The target is a DUF2750 domain-containing protein from Aliikangiella: MSQELGVSVKELYDEFLDEICGTEIVWGLANEEGWAVCDSNDFDGREAIPFWSNEHLAKLLCTGDWADYVPRPIPLEEFLDDWLHGMHEDEILVGTNWDDELVGPELEPLVILEDVLDEDD

The starting antibody Fv, with its heavy chain (HC) and light chain (LC) each numbered sequentially: VH: EVQLVQSGAEVKKPGSSVKVSCKASGGTSKYYRDSWVRQAPGQGLEWMGGYNPLIRTSNYAQKFQGRVTITADESTSTAYMELSSLRSEDTAVYYCARTIKNFYKKITDGEPTQTYWGQGTLVTVSS VL: DIQMTQSPSSLSASVGDRVTITCRASQSIFYNLNWYQQKPGKAPKLLIYDASYRSSGVPSRFSGSGSGTDFTLTISSLQPEDFATYYCQQASRRPLTFGQGTKLEIK

Structure prediction before any mutation:
Amino acid sequence: MSQELGVSVKELYDEFLDEICGTEIVWGLANEEGWAVCDSNDFDGREAIPFWSNEHLAKLLCTGDWADYVPRPIPLEEFLDDWLHGMHEDEILVGTNWDDELVGPELEPLVILEDVLDEDD
Amino acid sequence: EVQLVQSGAEVKKPGSSVKVSCKASGGTSKYYRDSWVRQAPGQGLEWMGGYNPLIRTSNYAQKFQGRVTITADESTSTAYMELSSLRSEDTAVYYCARTIKNFYKKITDGEPTQTYWGQGTLVTVSS
Amino acid sequence: DIQMTQSPSSLSASVGDRVTITCRASQSIFYNLNWYQQKPGKAPKLLIYDASYRSSGVPSRFSGSGSGTDFTLTISSLQPEDFATYYCQQASRRPLTFGQGTKLEIK
Repeated sequence: MSQELGVSVKELYDEFLDEICGTEIVWGLANEEGWAVCDSNDFDGREAIPFWSNEHLAKLLCTGDWADYVPRPIPLEEFLDDWLHGMHEDEILVGTNWDDELVGPELEPLVILEDVLDEDD
Repeated sequence: EVQLVQSGAEVKKPGSSVKVSCKASGGTSKYYRDSWVRQAPGQGLEWMGGYNPLIRTSNYAQKFQGRVTITADESTSTAYMELSSLRSEDTAVYYCARTIKNFYKKITDGEPTQTYWGQGTLVTVSS
Repeated sequence: DIQMTQSPSSLSASVGDRVTITCRASQSIFYNLNWYQQKPGKAPKLLIYDASYRSSGVPSRFSGSGSGTDFTLTISSLQPEDFATYYCQQASRRPLTFGQGTKLEIK
């Protein structure tokens, strides 16, 4: 019997948070045209931008439709101050540590912001 | 194109304060960061602090914490930097700068990644 | 604070020369490095952002490279208008620190 999806998704999200707070770097996928974006699986009419807590996880996604993309680092300060606020205004969801089948958490940007700030208790 | 116009030169006595203005015009992007940078005569560039309009928050280099205040008035498109408890080593040209931030977009509102600078404001502190 | 060290502090060169200026960060800043040009009495001008991307309107003779802690600005064929002071700046963490500058003079 497979692990409950809610628990597995929470574990991926928790690992994402732990690692980005430690390294202070968030990884996305980019090419000459921009950053990787896709339709949300969970929310019709919304888009999501995926991010990874390290380069190796991001590199696994550089296949298929994203074969011409490369992992690119974003400083945590920029992610929190600029990306999350801008994505909130544009109603774009945040994917965190998705696997190579594009399965993983999708979260509202400001939820992530609050959770990172709580990590610093 | 963004244009930044700063207030004029000032001569100040030690212990006083100075407030430099920076009026922005042009440009259409709301995705930008403002910085204040100073340059003492014959010296390099020194970042003092910045302003993020998305979250309406100022931040400061530790060296200036407690002496510098950076504010913005959205209704007049004008930013301000105030430096208090002036001393002779604060004699410098003070610049405002605006960096267009193209986060997940290649071009933000038709504006590519660029930093625009004001003309500079000479502040001279002498007894 | 992240310290940025430029080398050399000054150099003299002739029109047509290839010029290389280096910048070293005290800790990794990944690709978050900008290069500025400043002429006497003028505000700085952005040349290169994110280590290697030319800002709009910057001639192709200017190029940037590097990542982590070691970065290079190269001018492939020096022109008369390129005599200026050049600064690197890290944009990875606040405060956004500058290198001390490299003055490029006409020989």

All structures and outcomes here are computed predictions, and none has been verified by measurement.

How does HC Tyr104Ser/LC Ser92Lys compare with the starting design?

Prediction: It ranks far lower, so the starting design remains the incumbent. HC Tyr104, in CDR-H3, lies against target Ile49, Trp83, Gly86, Met87 and Ile92 and hydrogen-bonds to target Asp90. Serine probably leaves this largely hydrophobic pocket empty. However, the mutant cannot be placed reliably, and the lysine in CDR-L3 may contribute.

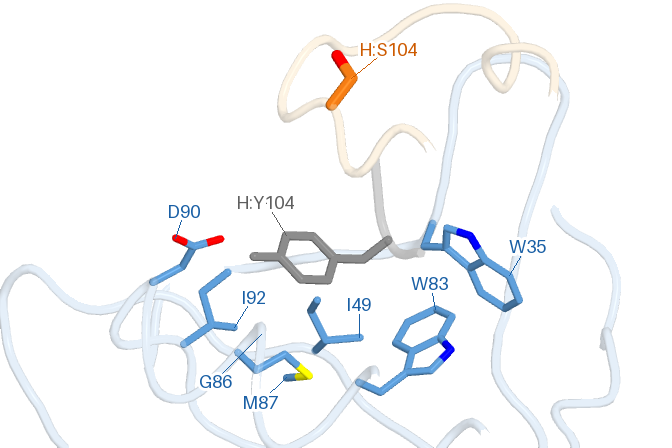
HC Tyr104Ser is overlaid on the incumbent's pose near target Trp83 and Asp90, with the old side chain gray, the new one orange and target residues blue. Only one of the repeated predictions is pictured each time, with dashes for its possible hydrogen bonds; the description keeps to bonds found in a majority of the models.

What happens with HC Tyr104Ser/LC Arg93His?

Prediction: This mutant underperforms the incumbent in silico. Besides removing the ring from the pocket, it replaces the CDR-L3 arginine that pairs with target Glu24 with a mostly neutral histidine. Either loss could matter, though the new binding geometry is uncertain.

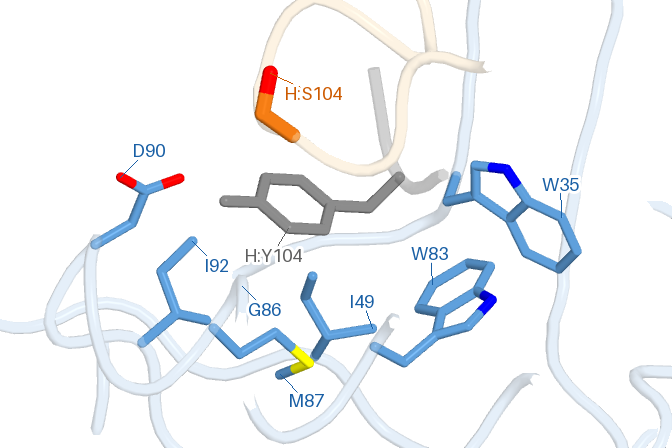
HC Tyr104Ser is laid onto the incumbent's pose beside target Ile49, Met87 and Ile92.

Where does HC Arg33Phe/HC Tyr104Ala rank?

Prediction: Far below the incumbent. HC Arg33, in CDR-H1, forms a salt bridge with Asp82 on a target helix. Phenylalanine cannot supply that charge, and alanine fills little of the tyrosine's space. No dependable pose emerges, so both explanations are inferences.

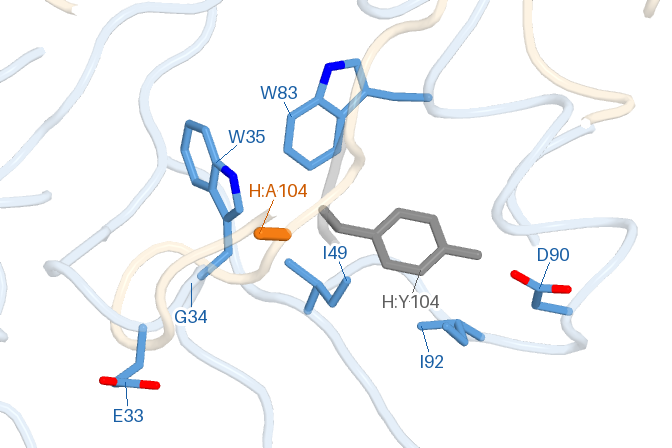
HC Tyr104Ala is superimposed on the incumbent's pose near target Trp35, Trp83 and Asp90.

What is the effect of LC Phe30Val/LC Asn32Ser, both in CDR-L1?

Prediction: The mutant is about level with the incumbent, which stays. Valine keeps the phenylalanine's contacts with target Ile25 and Pro73, suggesting that a smaller hydrophobic group suffices there. Serine only grazes target Pro75, where asparagine rested, and HC Lys106 leaves target Glu33, with no evident net cost.

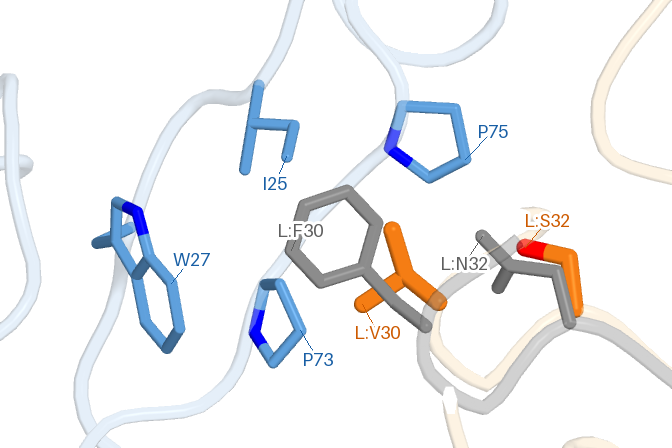
LC Phe30Val/LC Asn32Ser is shown with target Ile25, Trp27, Pro73 and Pro75.

How does HC Ile55Phe/LC Asn32Asp fare?

Prediction: It underperforms by a wide margin in silico. In the incumbent, HC Ile55 of CDR-H2 rests on target His85, and LC Asn32 on target Pro75. The mutant's placement is unresolved, but phenylalanine may crowd the helix, and aspartate brings negative charge toward an already acidic target.

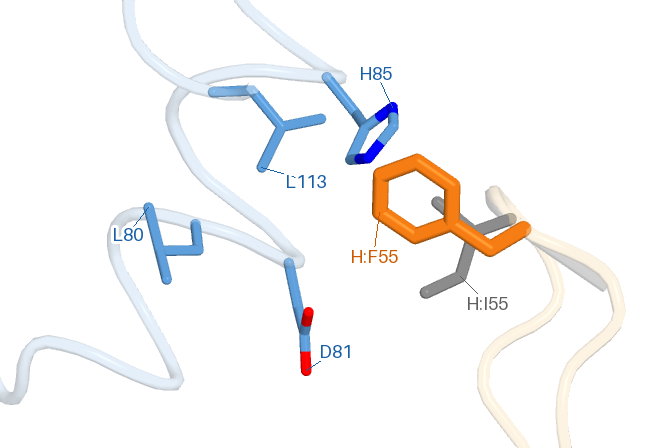
HC Ile55Phe is overlaid on the incumbent's pose near target Asp81 and His85.

What does HC Leu54Tyr/HC Tyr104Phe do to the ranking?

Prediction: The mutant ranks much lower. A bulkier ring replaces the CDR-H2 leucine lying against target His85, while HC 104 loses the hydroxyl that bonds to target Asp90. With both changed together and no trustworthy pose, neither can be singled out.

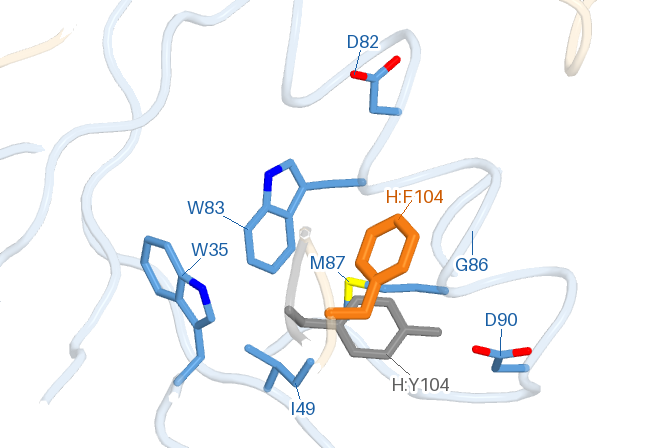
HC Tyr104Phe appears among target Trp83, Met87 and Asp90.

How does HC Phe103Trp/LC Tyr31Phe compare?

Prediction: The ranking is essentially unchanged, and neither substitution is kept. In CDR-H3, tryptophan preserves the backbone hydrogen bond to target Trp35 and the packing against target Asp82 and Trp83, and adds a hydrogen bond to target Glu78. LC Phe31 touches target Arg72 as well as Pro73, while HC Lys106 trades target Glu33 for a salt bridge with Glu47. Extra contacts need not improve a design.

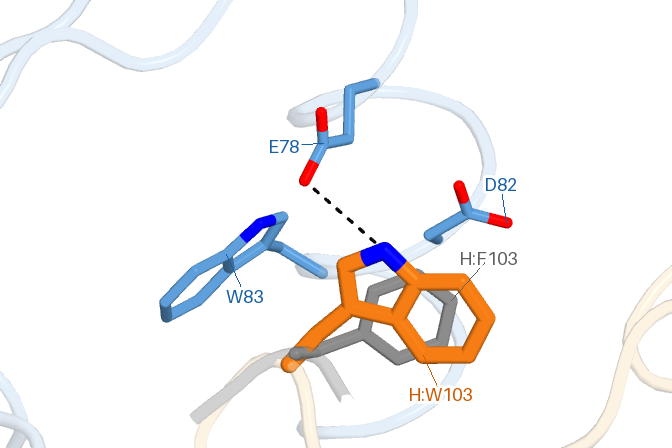
HC Phe103Trp is shown with target Glu78, Asp82 and Trp83.

What follows from LC Asp50Tyr/LC Ala91Phe?

Prediction: The pair ranks lower. LC Asp50, in CDR-L2, forms a salt bridge with target Arg72, whereas tyrosine merely lies against it. In CDR-L3, LC Phe91 just brushes target Pro75, where alanine made no lasting contact. LC Phe30 also reaches target Trp27, but the lost charge pair plausibly outweighs the added packing.

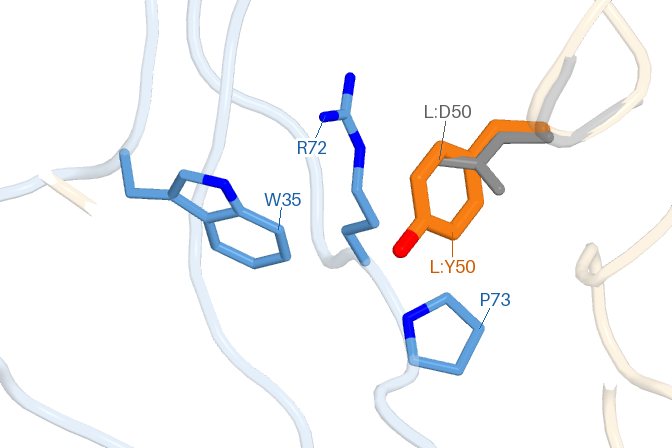
LC Asp50Tyr is shown near target Arg72 and Pro73, with the old binder laid onto the new pose.

Where does HC Tyr31Asn/HC Lys105Asn stand?

Prediction: It ranks far lower than the incumbent. HC Lys105, in CDR-H3, pairs with target Asp90, and HC Tyr31, in CDR-H1, skims target Gly86, Glu89 and Asp90. The asparagines remove a charge and a ring from the same stretch of the interface, a possible cause that the uncertain pose cannot confirm.

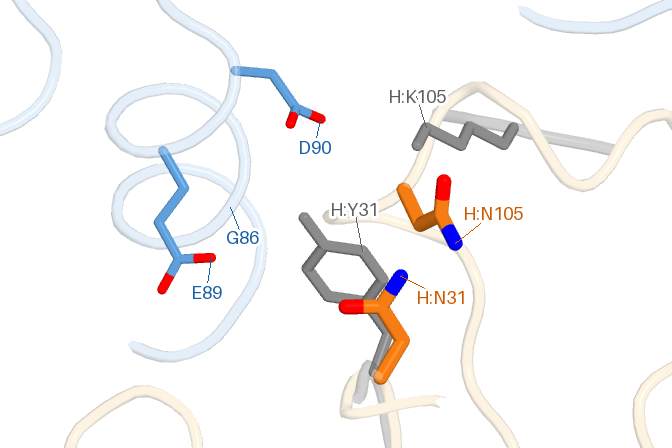
HC Tyr31Asn/HC Lys105Asn is laid onto the incumbent's pose beside target Gly86, Glu89 and Asp90.

What happens when CDR-H2 carries HC Asn52Phe/HC Leu54Gly?

Prediction: The mutant underperforms heavily in silico. Phenylalanine cannot reproduce the asparagine's hydrogen bond to target Asp82, and glycine has no side chain to lay against target His85. Glycine may also loosen the loop, although the modelled complex is too doubtful to show this.

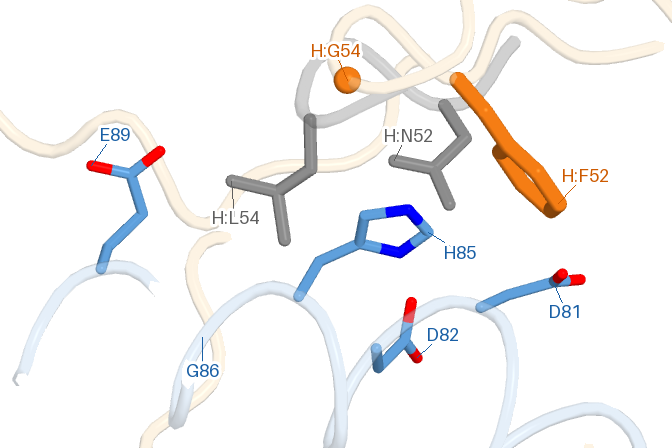
HC Asn52Phe/HC Leu54Gly is drawn with target Asp81, Asp82 and His85.

How does HC Phe103Pro/HC Tyr104Phe fare?

Prediction: Its rank is far lower. HC Phe103 sits against target Asp82 and Trp83 and makes a backbone hydrogen bond to target Trp35. Proline removes the aromatic ring and restricts the backbone, which could displace the neighboring residue too. No reliable pose is available, and the missing hydroxyl's share is unknown.

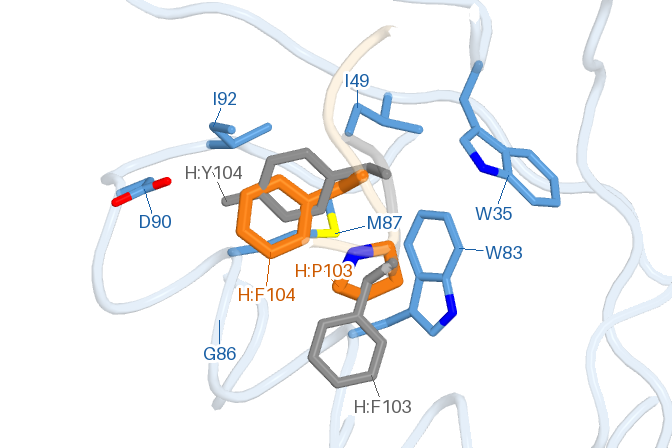
HC Phe103Pro/HC Tyr104Phe appears with target Trp35, Trp83 and Asp90.

What is the result of HC Tyr104Leu/LC Ser92Phe?

Prediction: It underperforms in silico, leaving the starting design as the incumbent. Leucine is hydrophobic but may fit the pocket around target Trp83 less well than a flat ring. LC Ser92 only skirts target Pro75 and Glu77, and the unsettled pose leaves open what phenylalanine does there.

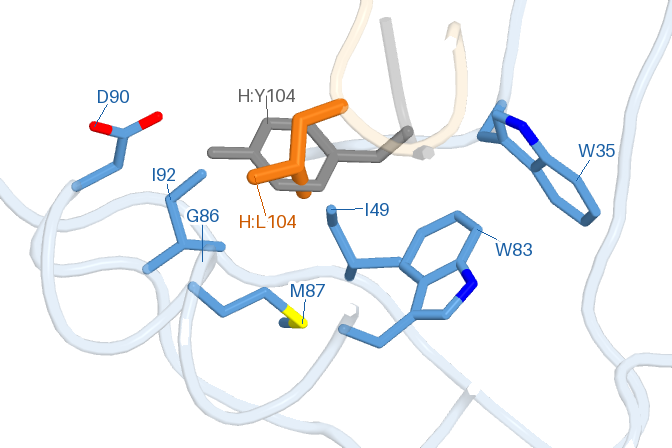
HC Tyr104Leu is shown among target Ile49, Trp83 and Met87.

Where does HC Ile107Pro/LC Ser92Phe rank?

Prediction: It ranks higher and becomes the incumbent. HC Ile107, in CDR-H3, had no persistent contact, but proline settles against target Glu33, Gly34 and Trp35 and may stiffen its own loop. LC Phe92 now covers target Ile25 and Pro75, a nonpolar patch suited to a ring.

Elsewhere, LC Phe30 gains target Trp27, HC Lys106 moves from target Glu33 to Val37 and a salt bridge with Glu47, and HC Lys105 loses its bridge to target Asp90. The new packing probably helps, but neither substitution can take sole credit.

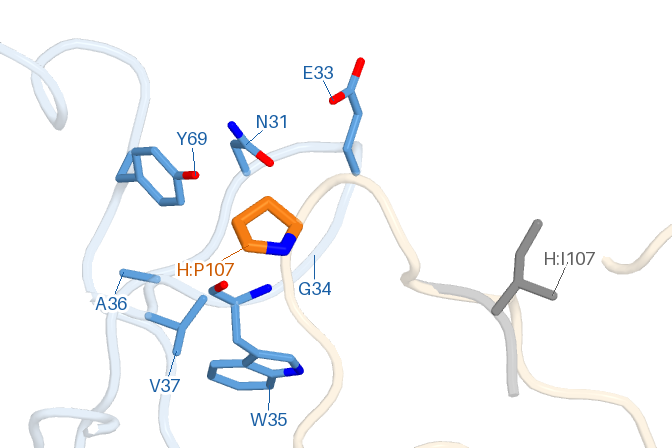
HC Ile107Pro is shown by target Glu33, Gly34 and Trp35, with the old binder laid onto the new pose.

How does adding HC Tyr104Phe/HC Lys105Leu affect this incumbent?

Prediction: The mutant ranks far lower and is dropped. Phenylalanine stays in the pocket but lacks the tyrosine's hydrogen bonds to target Asp90 and the Gly86 backbone. HC Leu105 gains a backbone-to-backbone hydrogen bond with target Trp35, which lysine hardly reached. Removing both a hydroxyl and a positive charge near target Asp90 may be costly, though the contacts do not clearly explain so large a fall.

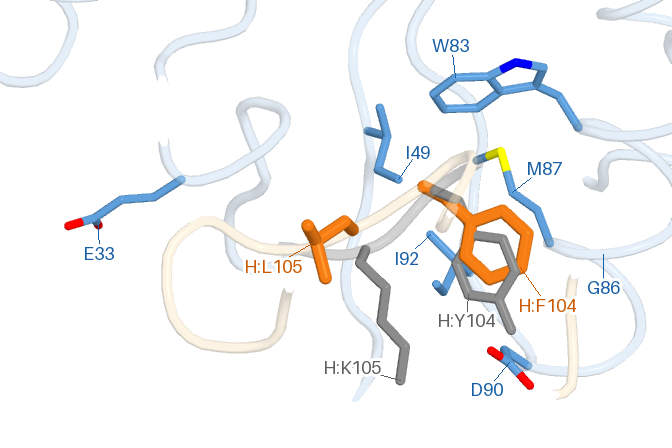
HC Tyr104Phe/HC Lys105Leu is drawn with target Trp83, Gly86 and Asp90.

What does LC Tyr31Ile/LC Arg93Lys do?

Prediction: It outperforms the incumbent in silico, and both substitutions carry forward. Isoleucine keeps the nonpolar contact with target Pro73, and lysine keeps the salt bridge with target Glu24. The neighboring LC Phe92 now also touches that glutamate, but such similar contacts leave the gain largely unexplained.

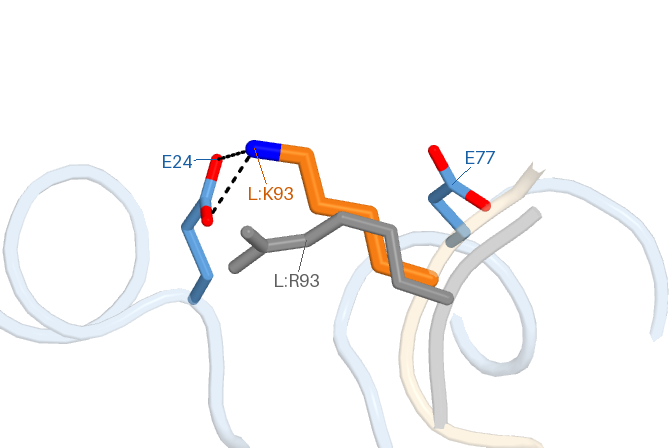
LC Arg93Lys is shown with target Glu24 and Glu77.

How does HC Lys30Arg/HC Tyr104Phe compare?

Prediction: This mutant ranks higher and takes over as the incumbent. In CDR-H1, arginine maintains the salt bridge with target Glu89. HC Phe104 gives up the hydrogen bonds to target Gly86 and Asp90 but fills the pocket and reaches target Ile49. HC Lys105 regains its bridge to target Asp90, while HC Tyr31 loses a hydrogen bond to that residue and HC Lys106 leaves target Val37 and Glu47.

The hydroxyl is thus dispensable in this setting, perhaps because the lysine satisfies the aspartate. Earlier mutants with HC Phe104 may have suffered from their partner substitutions or their different backgrounds.

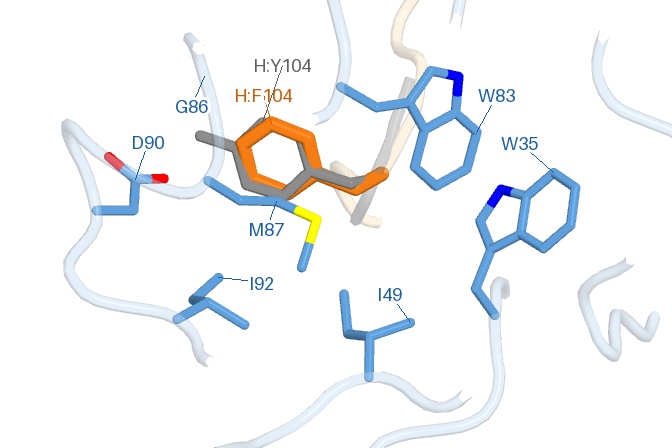
HC Tyr104Phe appears with target Ile49, Trp83, Met87 and Asp90.

The best design overall ranks far higher than the start and has a confidently predicted interface. It carries HC Lys30Arg/HC Tyr104Phe/HC Ile107Pro and LC Tyr31Ile/LC Ser92Phe/LC Arg93Lys.

Its sequence is: VH: EVQLVQSGAEVKKPGSSVKVSCKASGGTSRYYRDSWVRQAPGQGLEWMGGYNPLIRTSNYAQKFQGRVTITADESTSTAYMELSSLRSEDTAVYYCARTIKNFFKKPTDGEPTQTYWGQGTLVTVSS VL: DIQMTQSPSSLSASVGDRVTITCRASQSIFINLNWYQQKPGKAPKLLIYDASYRSSGVPSRFSGSGSGTDFTLTISSLQPEDFATYYCQQAFKRPLTFGQGTKLEIK

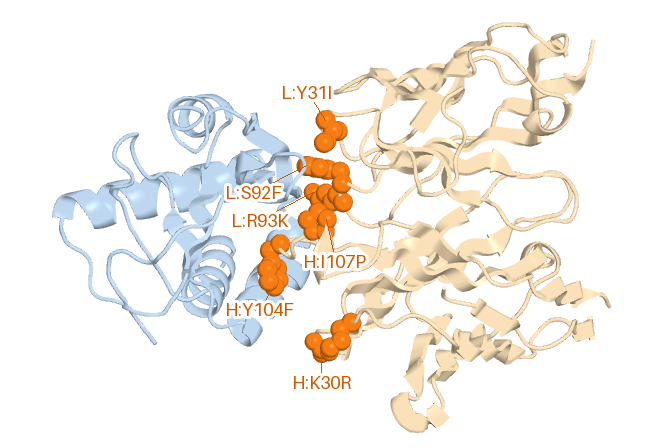
The whole final complex shows the target in pale blue, the binder in pale orange and the side chains that differ from the start as orange spheres.

Against this target, the predictions favor an aromatic core in CDR-H3: phenylalanine or tryptophan at HC 103 against target Asp82 and Trp83, and tyrosine or, in a suitable setting, phenylalanine at HC 104 in the adjoining pocket. Nonpolar packing extends outward, with aliphatic residues at HC 54 and 55 on target His85, and hydrophobic residues at LC 30 and 31 around target Pro73. Proline at HC 107 on the target's Glu33 to Trp35 loop and phenylalanine at LC 92 over target Ile25 and Pro75 are favored as a pair.

Around this core, the predictions favor complementary charges. Lysine or arginine at HC 30, 33, 101 and 105 meets target Glu89, Asp82, Glu78 and Asp90, respectively. LC Lys93 pairs with target Glu24, LC Arg94 with target Glu77 and Asp81, and LC Asp50 with target Arg72. HC Asn52 adds a hydrogen bond to target Asp82.

Because every mutant combines substitutions, the warnings are tentative. The predictions disfavor nonaromatic residues at HC 104, proline at HC 103, aromatic bulk at the CDR-H2 contacts, an acid at LC 32, and removing the charge from HC 33, HC 105, LC 50 or LC 93.